Q: The target is an NADH:ubiquinone oxidoreductase 30kDa subunit domain-containing protein from Candidatus Thorarchaeota: MSPSTLAKHVIDRHPDVSAKEPEGNRIELIVPAERVRDVVGMISELVPDALPESLFGVDLGNDRYEVMYFFWSHSNLMLCQLRVTLEGASPEVDSVWDIFPGMEWHERETHEMFGIGFKGNPDLRLLLLPDELDGKYPLRKSFKTDRSRLAESGLAETRPTSKESETSG

The starting design is a 74-residue minibinder: DILDKFRFLSQIILNRFRDDPKFRDPERAGSLFVSFVEQFFANNGLDFPPDPDFGNLSLDDLRRLAERIARRFR

The two are predicted to dock like this:
Amino acid sequence: MSPSTLAKHVIDRHPDVSAKEPEGNRIELIVPAERVRDVVGMISELVPDALPESLFGVDLGNDRYEVMYFFWSHSNLMLCQLRVTLEGASPEVDSVWDIFPGMEWHERETHEMFGIGFKGNPDLRLLLLPDELDGKYPLRKSFKTDRSRLAESGLAETRPTSKESETSG
Amino acid sequence: DILDKFRFLSQIILNRFRDDPKFRDPERAGSLFVSFVEQFFANNGLDFPPDPDFGNLSLDDLRRLAERIARRFR
């Protein structure tokens, strides 16, 4: 399976998907939100050794968000990326936890950081954040850090890192 | 602002890894921390440098990584 062949199979089945020109062993598919489960399902079938490498969100501003999915195939030495754009104050996409269980906690992480819904995820409760940040979505552009939140969380001071560095040493 | 936000969130996450027994598996904690950093960089228009050993990092290694990353925002 090559990046170009995978893209061709997906687009042939789902013509509303498009692909960015492959870069070496990497392919990027631009996937409509309603197509995410269909495309992820195709990846699991066409690339049987696919591993969920990463899932994360991006706040584009103006109630627009992206969700990025990354799947790695060692046998094909291939990285497959999905880019999904979402709109609205309560953006939502179908969960893929039952196709790739390794995505379940990444969906929770993305949900708590951005407020992006993952419909069908069995447990979208907070994973990493304390209760005080529930519904605050701290990776959104609108979120502001303040000292009272640091004190409430019991975090240490905001002092700089040590002077050691791999590049400035 | 970017530095303050990174320190705030990374400290929260690392304290959660210290205190919550479900994150005693360093591979799970490492994977979540890496995805947090990837999200943070993407949302601030920055490229996250690849590091082949992220999946095997201890909590102390993750703290050192967070400190190294914070220097890049200064």

Where do they meet?

A: The binder's first helix lies against the target's hydrophobic Leu128, Pro130, Pro138 and Leu139. Its second runs from the target's Trp105 and His106 to the strand spanning Ser54 to Asp59. All structures and binding outcomes here are computed, not measured.

Q: For tighter binding, is the binder's phenylalanine 23 to arginine variant worth synthesizing?

A: No, it is predicted to bind worse. Loop residue Phe23 rests against the target's Trp105, Leu127 and Leu128. Arginine trades that for a hydrogen bond to the target's Leu126 backbone, and the first helix loses contacts too. This greasy patch seems to prefer a ring to a charge.

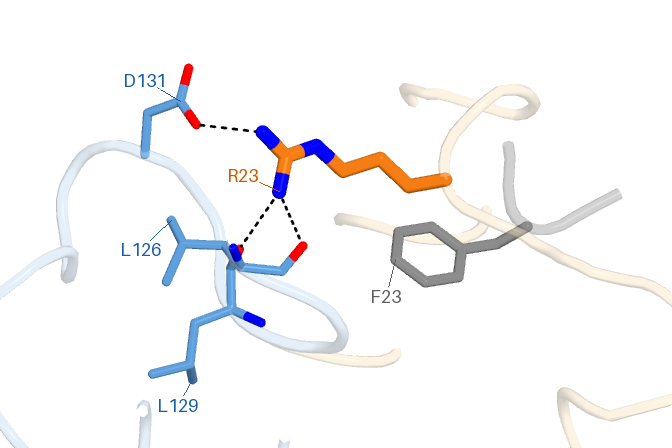
Phenylalanine 23 to arginine, with the old side chain overlaid on the new pose in gray, the new one in orange, and target Leu126, Leu129 and Asp131 in blue. Dashes in these pictures mark polar contacts in a single prediction; the text goes by what most predictions agree on, which may be fewer bonds.

Q: Do arginine 7 to histidine, serine 31 to threonine, phenylalanine 36 to asparagine and glutamine 39 to isoleucine leave affinity intact?

A: No, predicted affinity drops sharply, and no reliable complex emerges. Binder Arg7 is peripheral, but the second helix's Ser31, Phe36 and Gln39 originally hydrogen-bond to the target's His106, Glu109 and Gly57, respectively. Disturbing that face is a plausible cause, though no replacement is isolated.

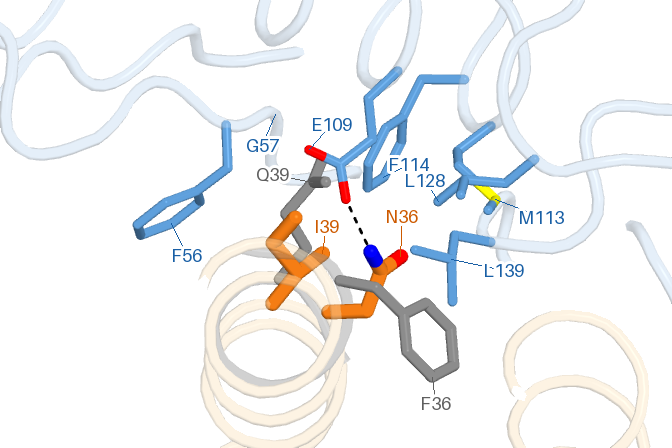
Glutamine 39 to isoleucine and phenylalanine 36 to asparagine, with target Phe56, Gly57 and Glu109.

Q: Could lysine 5 to glutamate, leucine 32 to phenylalanine and glutamate 38 to serine boost binding?

A: No, modelled binding stays level. The larger Phe32 reaches beyond the target's Trp105 and Leu127 to His106, Glu109 and Leu128. However, Glu5 gives up lysine's hydrogen bonds to the target's Pro138 and Arg140 backbone, and Ser38 loses the bond to target Ser54. Gains and losses may cancel.

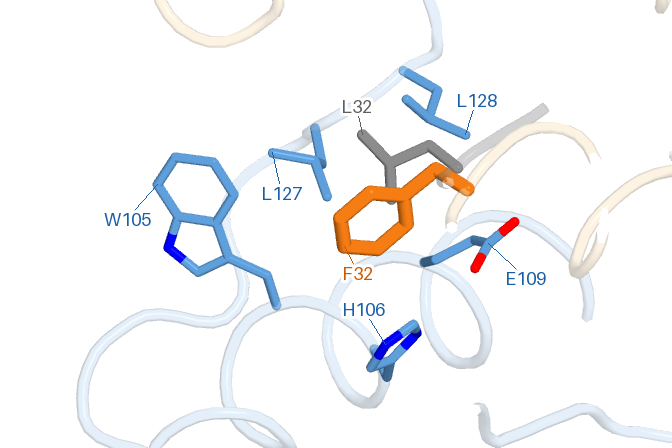
Leucine 32 to phenylalanine, with target Trp105, His106 and Leu127.

Q: Is asparagine 43 to threonine a gain or a loss?

A: A predicted gain, making this the incumbent, the best design so far. On the second helix, Asn43 hydrogen-bonds to the target's Gly57 and Asp59 backbone. Threonine keeps only the Asp59 bond and packs against target Asp59 and Lys141 instead of Val58 and Phe114. Binder Lys5, Leu32 and Phe36 also gain contacts, so a compact hydroxyl-bearing side chain may seat the whole binder better.

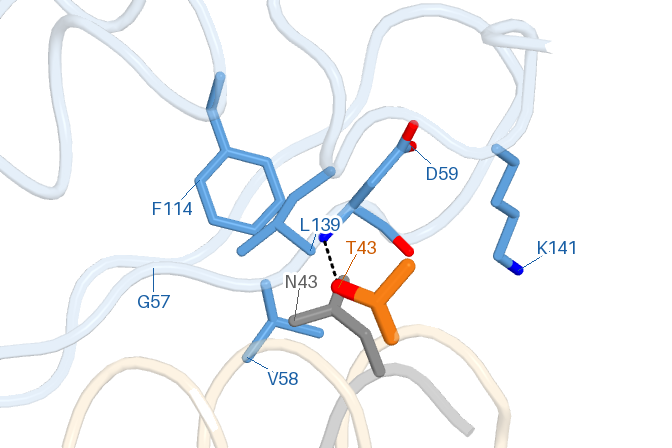
Asparagine 43 to threonine, with target Gly57, Asp59 and Lys141.

Q: Would glutamine 11 to arginine, asparagine 15 to phenylalanine and glutamate 38 to aspartate disrupt binding?

A: No, predicted binding looks undisturbed. From previously unengaged first-helix positions, Arg11 hydrogen-bonds to the target's Leu155 backbone and Phe15 grazes that residue. The shorter Asp38 stays against target Phe56 but loses Ser54. The incumbent stays.

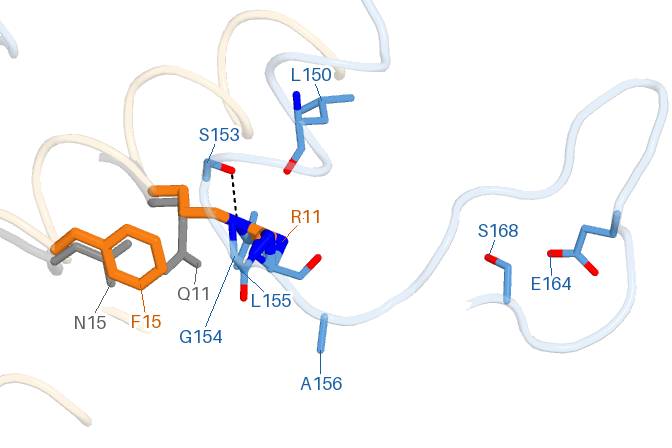
Glutamine 11 to arginine and asparagine 15 to phenylalanine, around target Leu155.

Q: Do leucine 9 to phenylalanine, arginine 16 to phenylalanine, phenylalanine 17 to tyrosine and leucine 59 to glutamine undermine the incumbent?

A: Yes, severely in the prediction, which finds no dependable binding arrangement. In the incumbent, Leu9 fits against the target's Pro138 and Leu139, Phe17 touches Leu128, and Arg16 hydrogen-bonds to the Leu127 and Leu129 backbone, which phenylalanine's side chain cannot do. Binder Leu59 lies off the interface. Crowding or lost bonds could be responsible.

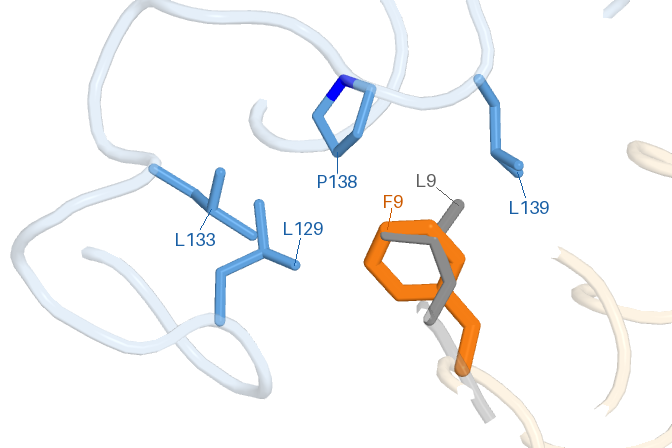
Leucine 9 to phenylalanine, with target Pro138 and Leu139.

Q: Is glycine 55 to arginine worth making?

A: Probably not; computed binding looks unchanged. This loop position goes from no lasting contact to a hydrogen bond with the target's Glu53 backbone, perhaps too exposed to matter.

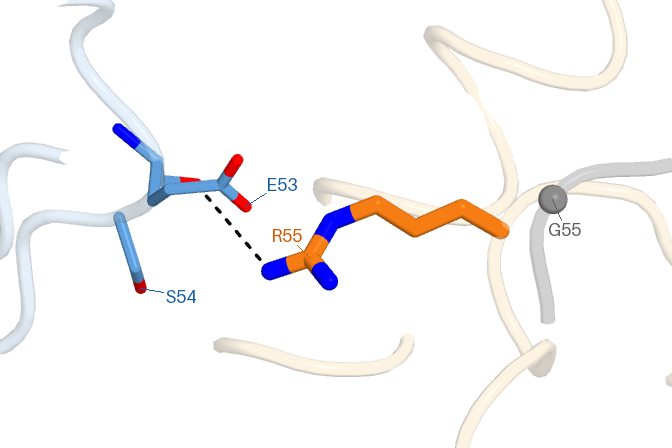
Glycine 55 to arginine, with target Glu53 and Ser54.

Q: Does affinity survive glutamine 11 to tyrosine, isoleucine 12 to leucine, phenylalanine 23 to threonine and phenylalanine 36 to tyrosine?

A: No, it is predicted to fall steeply. Tyr11 gains the target's Leu155 and Tyr36 keeps its contacts, but Leu12 loses target Leu129, and Thr23 leaves the Trp105 patch entirely. Binder Phe8, Leu9 and Arg16 also shed contacts. Removing Phe23 is again suspect, though not isolated here.

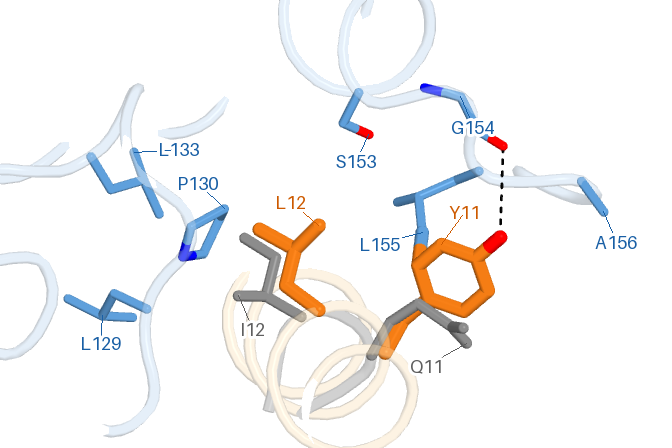
Glutamine 11 to tyrosine and isoleucine 12 to leucine, with target Leu129, Pro130 and Leu155.

Q: Could alanine 42 to leucine strengthen binding?

A: No, it is expected to stay level. The longer side chain on the second helix touches the target's Phe56 as well as Val58, while binder Leu9 loses target Leu139. There seems to be room here, but little reward.

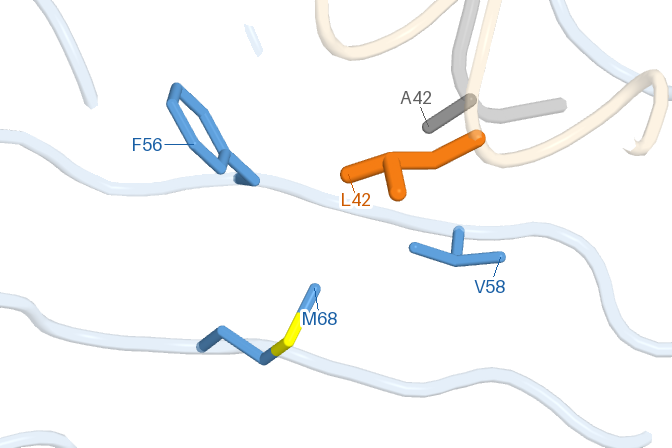
Alanine 42 to leucine, with target Phe56 and Val58.

Q: Are leucine 14 to valine, phenylalanine 40 to alanine and threonine 43 to isoleucine a gain or a loss?

A: A large predicted loss. Position 14 has no stable contact either way. Ala40 scarcely reaches the target's Leu139, which phenylalanine packs against, and Ile43 lacks the hydroxyl that bonds to the target's Asp59 backbone. Both losses probably loosen this end of the second helix.

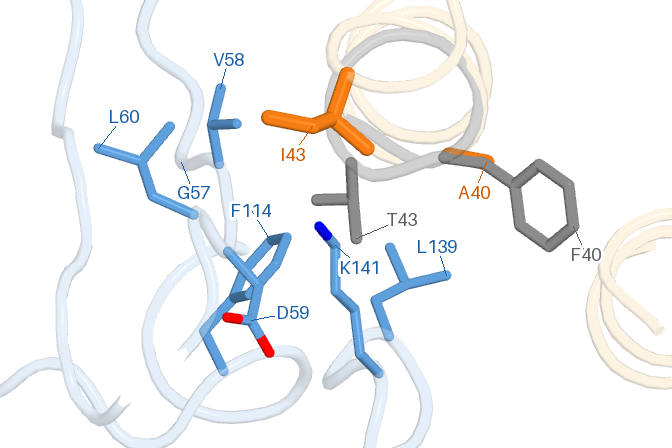
Threonine 43 to isoleucine and phenylalanine 40 to alanine, with target Asp59, Leu139 and Lys141.

Q: Would glutamine 11 to aspartate, serine 35 to lysine and arginine 63 to glutamate disrupt binding?

A: No, modelled binding holds steady. Positions 11 and 63 remain unengaged. Lys35 turns serine's hydrogen bond with the target's Glu109 into a salt bridge and adds bonds to Leu55 and Thr110. Binder Leu9, Phe17 and Ser31 lose contacts, possibly offsetting this.

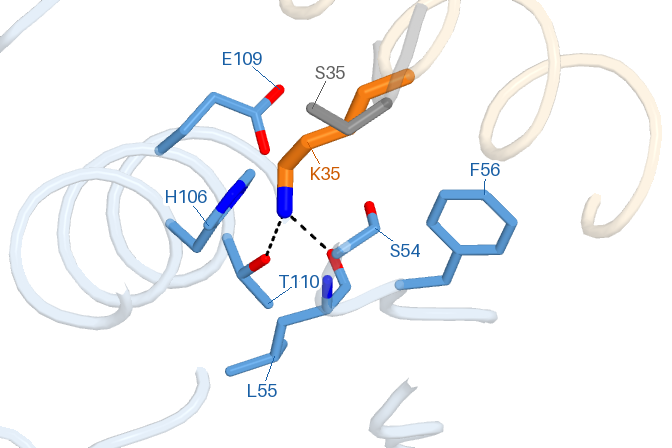
Serine 35 to lysine, with target Leu55, Glu109 and Thr110.

Q: Do arginine 28 to valine, glutamine 39 to serine, aspartate 51 to phenylalanine and glycine 55 to arginine undermine the incumbent?

A: No, they are predicted to build on it, and this variant takes over. Val28 retains the target's Trp105. Ser39 touches less than glutamine but keeps target Phe114 and the Gly57 backbone bond, while binder Ser35 switches from target Glu109 to the Leu55 backbone. Loop residues Phe51 and Arg55 make no lasting contact. A smaller residue 39 may let the helix settle against the strand, but credit cannot be assigned.

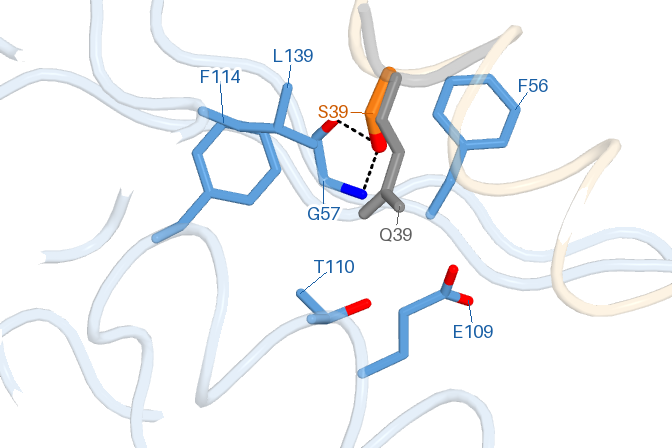
Glutamine 39 to serine, with target Gly57, Thr110 and Phe114.

Q: Is a variant with asparagine 15 to aspartate, proline 52 to methionine and phenylalanine 73 to leucine worth synthesizing?

A: Yes, it is predicted to bind better and becomes the incumbent. Asn15 only brushes the target's Ser153, and none of the new residues, in the first helix, loop and third helix, holds a target contact. The contacts do not explain this gain.

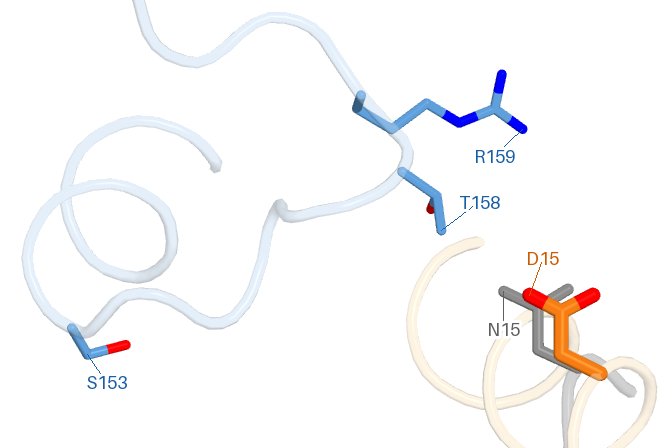
Asparagine 15 to aspartate, with target Ser153, Thr158 and Arg159.

Q: Does serine 31 to glutamine leave affinity intact?

A: Yes, predicted affinity is intact, though no better. Serine's hydrogen bond to the target's His106 becomes a glancing touch, suggesting that bond is dispensable.

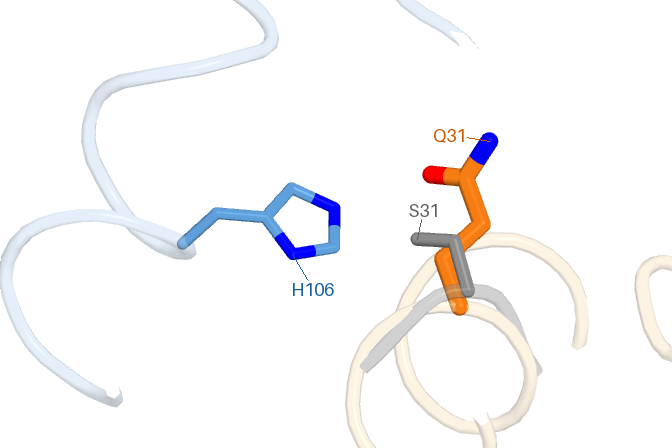
Serine 31 to glutamine, with target His106.

Q: Could isoleucine 13 to glutamine, phenylalanine 17 to alanine and lysine 22 to glycine boost binding?

A: No, they are expected to reduce it. Gln13 hydrogen-bonds to the target's Glu109 and keeps Leu128 but loses Met113. Ala17 no longer reaches target Leu128, and Gly22 hardly meets Trp105. Lost hydrophobic cover probably outweighs the new bond.

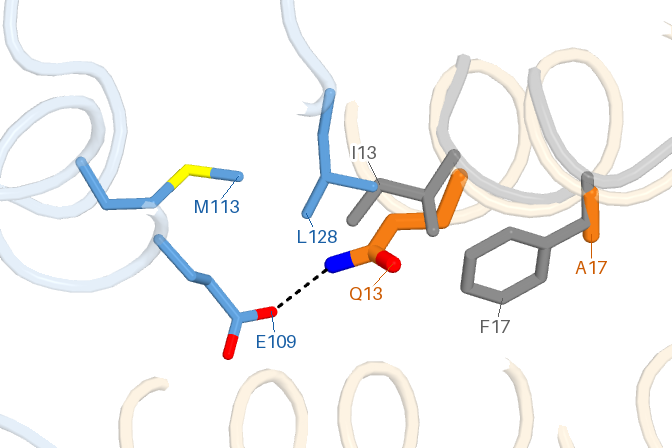
Isoleucine 13 to glutamine and phenylalanine 17 to alanine, with target Glu109, Met113 and Leu128.

Q: Which design is best overall?

A: The incumbent, predicted to bind far better than the start: DILDKFRFLSQIILDRFRDDPKFRDPEVAGSLFVSFVESFFATNGLDFPPFMDFRNLSLDDLRRLAERIARRLR

It carries Asp15, Val28, Ser39, Thr43, Phe51, Met52, Arg55 and Leu73. In its confidently modelled interface, Phe51 now packs against the target's Phe70 and Leu79, and Arg55 forms a salt bridge with target Glu53.

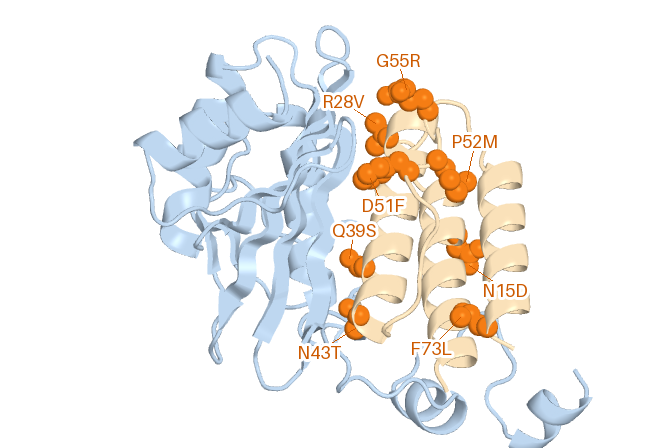
The final complex, with the target pale blue, the binder pale orange and changed side chains as orange spheres.

Q: What does this target want from a binder?

A: The predictions favor hydrophobic cover: binder Phe23 and Leu32 on the target's Trp105 patch, Ile13 and Phe17 on target Leu128, and Leu9, Phe36 and Phe40 on target Leu139. They also favor hydrogen bonds to the target's backbone, from binder Arg16 and the small hydroxyl-bearing Ser35, Ser39 and Thr43. Binder positions 31, 42 and 55 look tolerant, and extra contacts alone promise little.

The clearest thing to avoid is arginine in place of Phe23. Variants that shrink Phe17 or Phe40, or remove the hydrogen-bonding side chain at 16, 39 or 43, also fare poorly in the predictions, though always alongside other replacements.